Student: This site on the HigA2-like helix-turn-helix domain-containing protein from Paraglaciecola mixes acidic, basic and aromatic side chains across helices and loops. How can an antibody Fv satisfy them all?

Target: MNLSYDNIFDAVSESPEQALLDKKCSDLMIEIHGMLDLKNAPIKTIVQALGLTPEQARKLAKGKTEKFSFYELQTFVERLSPCIK

Starting Fv, each chain numbered sequentially: VH: EVQLQESGPSLVKPSQTLSLTCSVTGDSISSGLWSWIRKFPGNKLEYMGYILSSGSTKYHPSLKSRISITRDTSKNQYYLQLNSVTTEDTATYYCASNPRGVWGAGTTVTVSS VL: DIVLTQSPATLSVTPGDSVSLSCRASQSVSVFLHWYQQKSHESPRLLIKYADTRASGIPSRFSGSGSGTDFTLSINSVETEDFGMYFCQQNRYFPRTFGGGTKLEIK

Here is the predicted structure of the unmutated complex.
């Protein structure tokens, strides 16, 4: 597990539904990293690619997934994907 | 709880600009993702685009040259502007909060001379 | 655009019947497929998000399944308030797209 995402899976989840959501968010973060190399991308690249503020981009790059909803993380995947047609 | 309401003209002439307002209550538009969607006669839905909390937008490619989505966080409103309309822009226009799956009631706009 | 093809176009049933509505995507949308209900003169209502997760307040008779290209909305024991239009919607690829709808009507 990448150190930037270890706290996603810690024992703070209170319910099976929350644990499943935390897992889904972690999986989306892995996909975002595969598309945008968050460890090495300049902050301005993340800002432009995802339509984030610099502060939001820094939080994402540090793996602070708890600051983003599942819907927000999915929107980032959508934005990083090529438009179809 | 969260409610969205569209407002604007019901009749617009060809070549003019269609301007709509979405008023949001029960949540702040300074976070989240806020959309415009339209339903044509015949019940076909088209996702027009969205605005993010950062002010960044994304538009349907077929509309990119004529669409603008903007916001005023102090009024908790966001806006649709569609330039150079034709009769093919006749539709019911909805604003929507996509994270919650909540839509406004819709406003029907007819483009006719 | 990702084309979402819904079938059947119309489904006529008696209250108490169990039914399945189909949505097929022209290419994989993973689990990023959502189901809406729209009754006459109402706003669309989110039923199922991410293929299989009921939205808040949605009765348990609604369930969703599928991933990739083939998705199903199931209604176990249809009630009279369930009649109306059902749309699927994907947000894996932009532009986000909707299916053409299935009309659920009383037999």
């Amino acid at each position: 597990m990448n150190l930037s995402y270890d706290n996603i899976f810690d024992a703070v989840s209170e319910s099976p539904e929350q644990a499943l959501l935390d897992k889904k968010c972690s999986d989306l973060m892995i996909e975002i990293h595969g598309m945008l190399d968050l460890k090495n991308a300049p902050i301005k690249t993340i800002v432009q690619a995802l339509g984030l503020t610099p502060e939001q981009a820094r939080k994402l790059a540090k793996g602070k997934t708890e600051k983003f909803s599942f819907y927000e993380l999915q929107t980032f995947v959508e934005r990083l994907s090529p438009c179809i047609k | 709880e969260v409610q969205l309401q569209e407002s604007g003209p019901s009749l617009v002439k060809p070549s003019q600009t269609l301007s709509l307002t979405c008023s949001v209550t029960g949540d702040s538009i300074s976070s989240g993702l806020w959309s415009w969607i339209r339903k044509f006669p015949g019940n076909k839905l088209e996702y027009m685009g969205y605005i993010l909390s950062s002010g960044s937008t994304k538009y349907h490619p077929s509309l990119k040259s004529r669409i603008s989505i903007t916001r005023d966080t102090s009024k908790n409103q966001y806006y649709l502007q569609l330039n150079s309309v034709t009769t093919e822009d006749t539709a019911t226009y909805y604003c929507a909060s996509n994270p919650r799956g909540v839509w406004g009631a819709g406003t029907t706009v007819t483009v006719s001379s | 655009d990702i084309v979402l093809t819904q079938s059947p176009a119309t489904l006529s049933v008696t209250p108490g019947d169990s039914v399945s509505l189909s949505c097929r995507a022209s290419q994989s949308v993973s689990v990023f497929l959502h189901w809406y209900q729209q009754k006459s003169h109402e706003s669309p209502r989110l039923l199922i998000k991410y293929a299989d997760t009921r939205a808040s307040g949605i009765p348990s008779r609604f369930s969703g399944s599928g991933s990739g290209t083939d998705f199903t909305l199931s209604i176990n024991s249809v009630e009279t308030e369930d009649f109306g239009m059902y749309f699927c919607q994907q947000n894996r690829y932009f532009p986000r797209t909707f299916g053409g709808g299935t009309k659920l009507e009383i037999k």

Tutor: It has to cover greasy surfaces while finding partners for the polar groups it buries. Every structure and binding verdict here comes from computation, not experiment. The starting design is our reference until a variant beats it.

Student: Can heavy-chain S56D be regarded as beneficial for engaging the target?

Tutor: No, it is predicted to be strongly detrimental. In CDR-H2, the serine lies against target G51 and hydrogen-bonds to target R79. Aspartate could pair with that arginine, yet this variant has no reliable pose, and the contacts don't explain why.

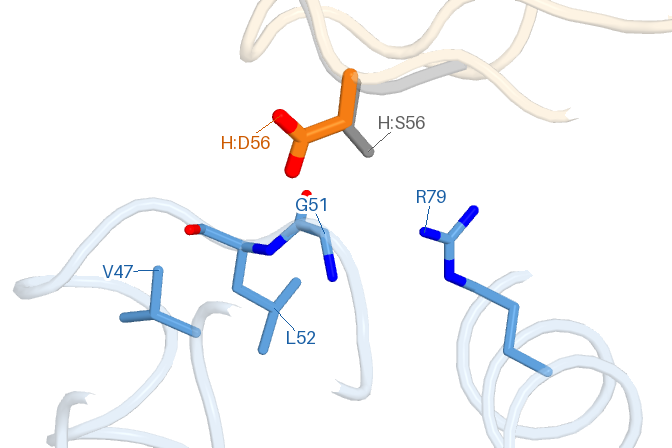
Heavy-chain S56D overlaid on the reference pose near target G51 and R79, with the old side chain gray, the new one orange and target residues blue. These views use one predicted model apiece and draw its polar contacts as dashes; some don't hold up in repeat predictions, and the text doesn't count them.

Student: Up, down, or flat: binding after heavy-chain L33I, Y50D and S54V?

Tutor: Far down, as modelled, with no dependable pose. In the reference, L33 in CDR-H1 rests on target Y71 and T75, while Y50 and S54 hydrogen-bond to target R79 and the G51 backbone respectively. Aspartate lacks tyrosine's reach and valine has no hydroxyl, but no mutation is isolated.

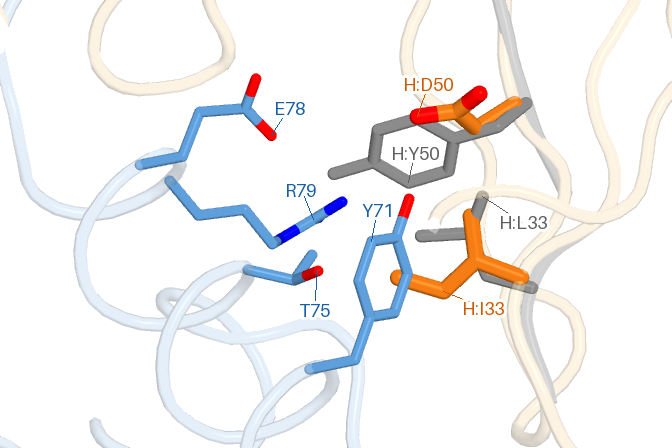
Heavy-chain L33I and Y50D overlaid on the reference pose, with target Y71, T75, E78 and R79.

Student: Say we engineered in heavy-chain S54Y and K58F with light-chain Y93P. Gain, loss, or no real change?

Tutor: A large predicted loss, and the pose is uncertain. Heavy-chain S54 becomes bulky, and K58, which grazes target R79 and C83, loses its charge. Light-chain Y93 in CDR-L3 gives up the ring that covers target S81 and I84. Any of these could matter.

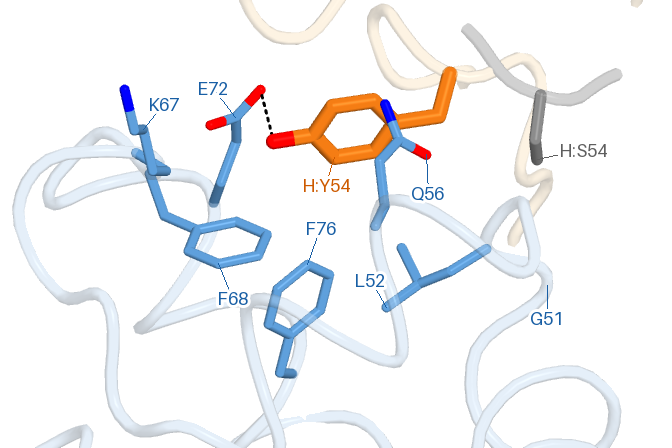
Heavy-chain S54Y, with target residues including G51, L52 and Q56.

Student: Are heavy-chain L52I and S54N with light-chain R92I beneficial?

Tutor: No, they are computed to be very detrimental, leaving no trustworthy pose. Both heavy-chain positions border target G51. Light-chain R92 forms a salt bridge with target E31 and a hydrogen bond with S81. Isoleucine's side chain can make neither, which may contribute.

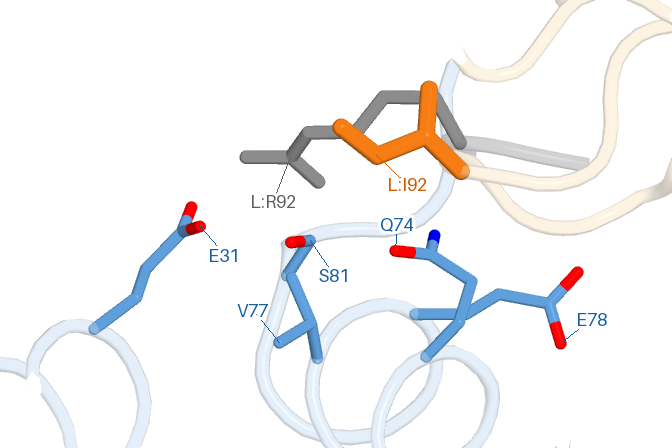
Light-chain R92I overlaid on the reference pose, with target E31, V77 and S81.

Student: Up, down, or flat after heavy-chain S54P alone?

Tutor: Down in the prediction, though less steeply, and the placement is uncertain. Serine bonds to the target G51 backbone and nestles against target L52. Proline has no hydrogen-bond donor and constrains the loop, so I infer that a small polar residue suits this spot.

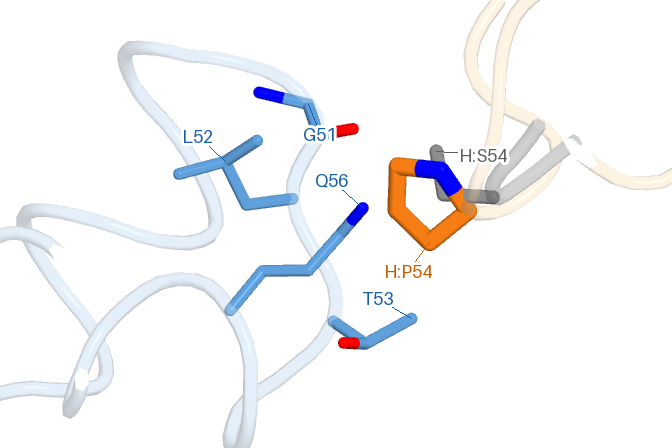
Heavy-chain S54P overlaid on the reference pose, with target G51, L52 and T53.

Student: Suppose we combine heavy-chain S54R with light-chain Y93N and F94Y. Gain or loss?

Tutor: A large modelled loss, with no settled pose. Arginine is far longer than the serine beside target G51, and asparagine offers target I84 less surface than tyrosine. Light-chain F94, lying on target E78 and C83 and bonding backbone to backbone with I84, acquires a hydroxyl. Their effects can't be separated.

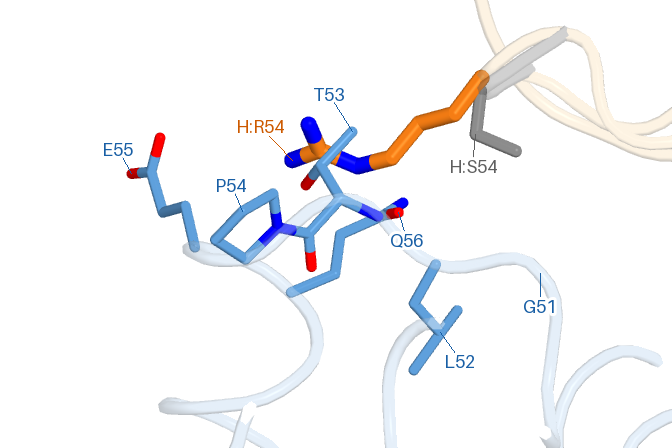
Heavy-chain S54R overlaid on the reference pose, with the target stretch from G51 to Q56.

Student: Would heavy-chain Y50W and T57S with light-chain N91S help engagement?

Tutor: No, predicted binding suffers badly and no clear pose emerges. Heavy-chain T57 only brushes target R79, and light-chain N91 reaches target Q74 through a backbone hydrogen bond that serine might preserve. Tryptophan lacks the hydroxyl heavy-chain Y50 offers R79, making it a suspect, though an unproven one.

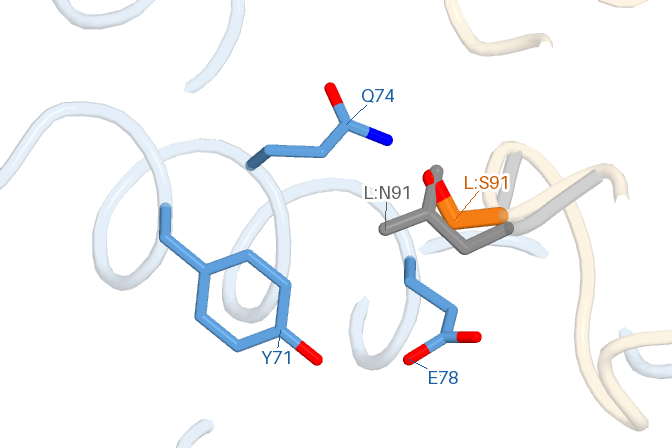
Light-chain N91S overlaid on the reference pose, with target Y71, Q74 and E78.

Student: Which way does binding go after heavy-chain Y50L and S56N with light-chain F94Y?

Tutor: Sharply down, by computation, without a credible pose. Both heavy-chain mutations alter hydrogen-bond partners of target R79, and leucine's side chain cannot form such bonds. Light-chain F94Y again adds a hydroxyl near target E78 and C83, but its own effect remains unknown.

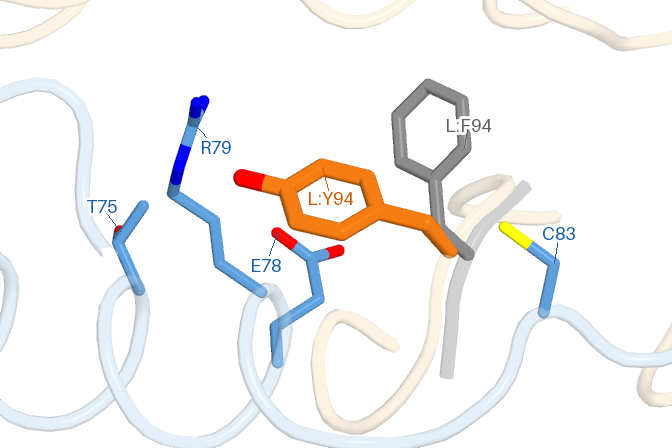
Light-chain F94Y overlaid on the reference pose, with target E78, R79 and C83.

Student: Say we introduced heavy-chain Y50G and L52M with light-chain F32G. Gain, loss, or no real change?

Tutor: A large predicted loss, with the pose unresolved. Glycines replace the heavy-chain tyrosine bonded to target R79 and the CDR-L1 phenylalanine against target F70 and Q74, while methionine brings flexibility beside target G51. Stripping out both rings may leave gaps and loosen the loops.

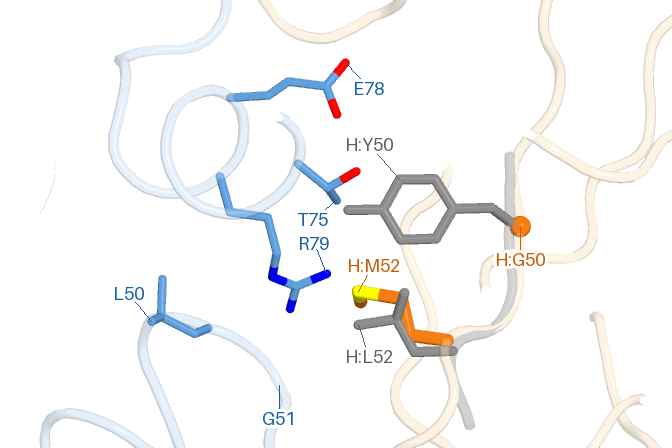
Heavy-chain L52M and Y50G overlaid on the reference pose, with target G51, T75 and R79.

Student: Can heavy-chain L33I, S56D and P99D be regarded as beneficial?

Tutor: Yes, they are predicted to be beneficial, and this variant becomes the reference. I33 keeps target Y71 and T75 and adds E72. D56 stays against target G51 and turns the R79 hydrogen bond into a salt bridge. D99 in CDR-H3 touches target Y71, as proline did.

Elsewhere, heavy-chain Y50 now meets target T75, heavy-chain S53 hydrogen-bonds to target Q56, and light-chain R96 to target T75. Since S56D fares badly alone, its effect apparently depends on its companions, and no single mutation earns the credit.

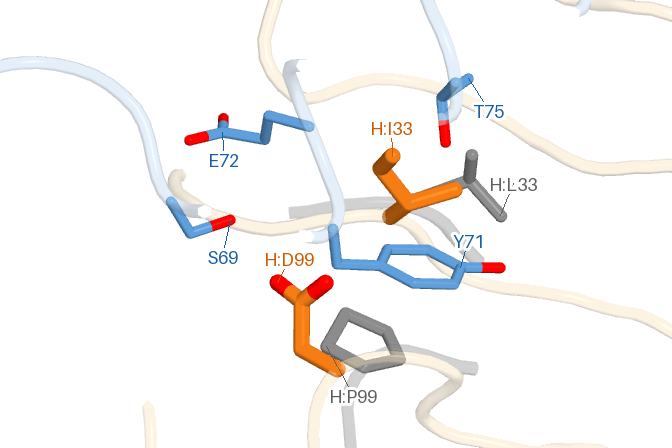
Heavy-chain L33I and P99D, with target S69, Y71, E72 and T75.

Student: Up, down, or flat after heavy-chain Y50Q?

Tutor: Far down in the model, with no convincing pose. The reference tyrosine leans on target T75 and hydrogen-bonds to R79. Glutamine is polar too, so I infer that the ring's shape and the hydroxyl's position matter together, consistent with the other replacements here.

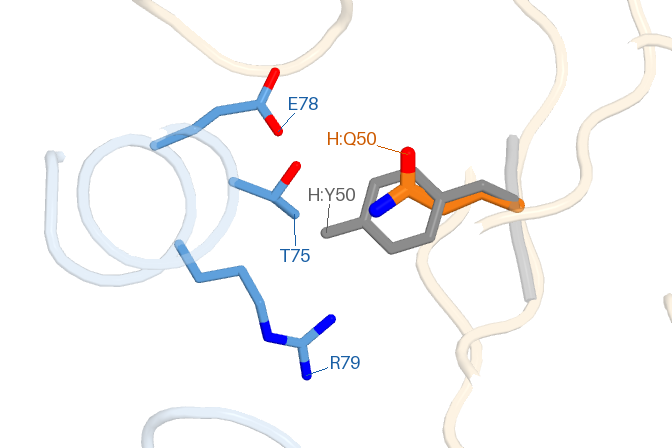
Heavy-chain Y50Q overlaid on the reference pose, with target T75, E78 and R79.

Student: Say we engineered in light-chain F32Q. Gain or loss?

Tutor: A predicted gain, and it is carried forward. Phenylalanine touches target L28, F70 and Q74 in the reference, whereas glutamine keeps only Q74. However, light-chain Y50 now reaches target Q74, and light-chain R92 reaches V77. A slimmer polar side chain may let its neighbours settle closer while keeping bulk that glycine lacks.

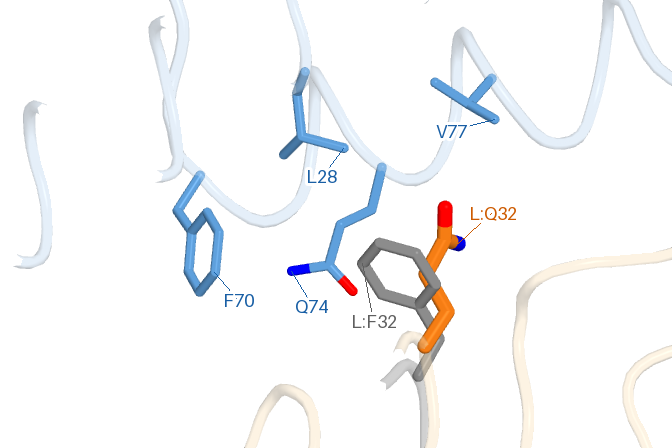
Light-chain F32Q, with target L28, F70, Q74 and V77.

Student: Are heavy-chain I29V and K58R with light-chain S56G beneficial?

Tutor: Yes, computed binding improves, and all three enter the reference. Heavy-chain K58 only skims target R79 and C83, but arginine forms a salt bridge with target E78, to which heavy-chain Y50 also gains a hydrogen bond. The other two positions make no lasting target contact before or after. Arginine's broad charged tip is a plausible explanation, though it isn't tested alone.

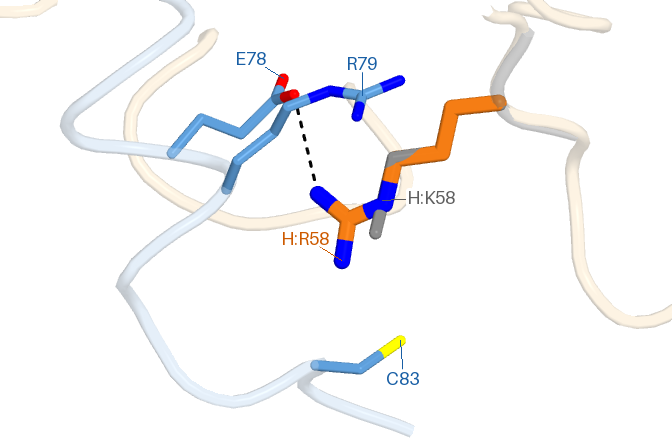
Heavy-chain K58R, with target E78, R79 and C83.

Student: Up, down, or flat after light-chain R92F?

Tutor: Steeply down, as predicted, and the pose becomes unreliable. Arginine pairs with target E31, lies along V77 and hydrogen-bonds to S81. Phenylalanine could cover the valine but satisfies neither polar partner. Together with the isoleucine variant, this suggests that hydrophobic bulk is not enough here.

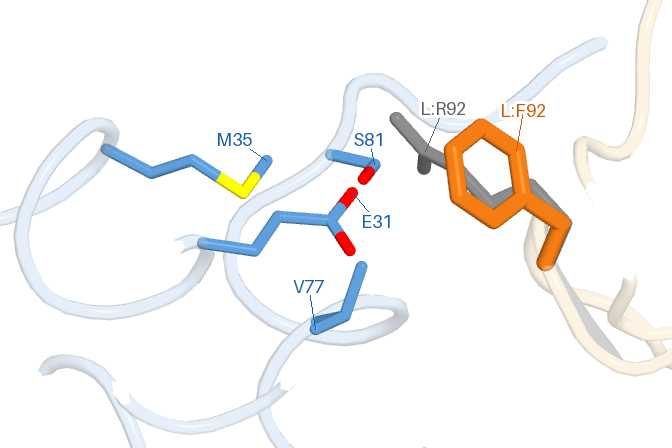
Light-chain R92F overlaid on the reference pose, with target E31, M35, V77 and S81.

Student: Suppose we add heavy-chain N98L and D99A with light-chain Y93H. Gain, loss, or no real change?

Tutor: A large predicted loss, in a different pose. In the reference, heavy-chain N98 hydrogen-bonds to target Y71, and D99 to target S69. Now L98 merely grazes target S81, P82 and C83, while A99 bonds backbone to backbone with C83. Light-chain H93 loses tyrosine's hold on target S81 and I84. Removing CDR-H3's polar anchors may let the Fv shift, though the histidine could contribute.

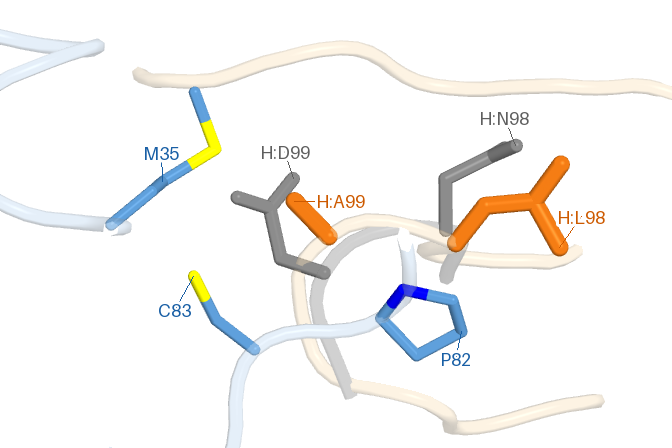
Heavy-chain D99A and N98L, with the old binder overlaid on the new pose near target M35, P82 and C83.

Student: Which design is best overall?

Tutor: The one carrying heavy-chain I29V, L33I, S56D, K58R and P99D with light-chain F32Q and S56G. It is predicted to bind far better than the start, with a confidently modelled interface.

Its sequence: VH: EVQLQESGPSLVKPSQTLSLTCSVTGDSVSSGIWSWIRKFPGNKLEYMGYILSSGDTRYHPSLKSRISITRDTSKNQYYLQLNSVTTEDTATYYCASNDRGVWGAGTTVTVSS VL: DIVLTQSPATLSVTPGDSVSLSCRASQSVSVQLHWYQQKSHESPRLLIKYADTRAGGIPSRFSGSGSGTDFTLSINSVETEDFGMYFCQQNRYFPRTFGGGTKLEIK

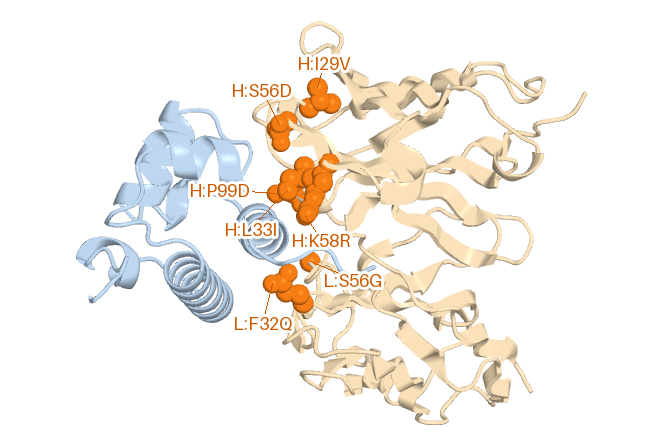
The whole final complex, with the target pale blue, the binder pale orange and side chains that differ from the start as orange spheres.

Student: So what does this target want from a binder?

Tutor: The predictions favor complementary charges around its helical face. Target E78 pairs with heavy-chain R58 and light-chain R96, target R79 with heavy-chain D56, and target E31 with light-chain R92. Heavy-chain Y50 supplies a ring against target T75 and a hydroxyl for E78 and R79.

Around that centre, they favor a small hydrogen-bond donor at heavy-chain 54 and glutamine over phenylalanine at light-chain 32. The best model also has branched, nonpolar heavy-chain I33 on target Y71, polar heavy-chain N98 and D99 at target Y71 and S69, and aromatic light-chain Y93 and F94 along the target's tail, though none is tested alone.

They argue against replacing heavy-chain Y50 or S54, making light-chain 92 hydrophobic, or adding heavy-chain S56D by itself. A charge pair that looks ideal may still need the right neighbours.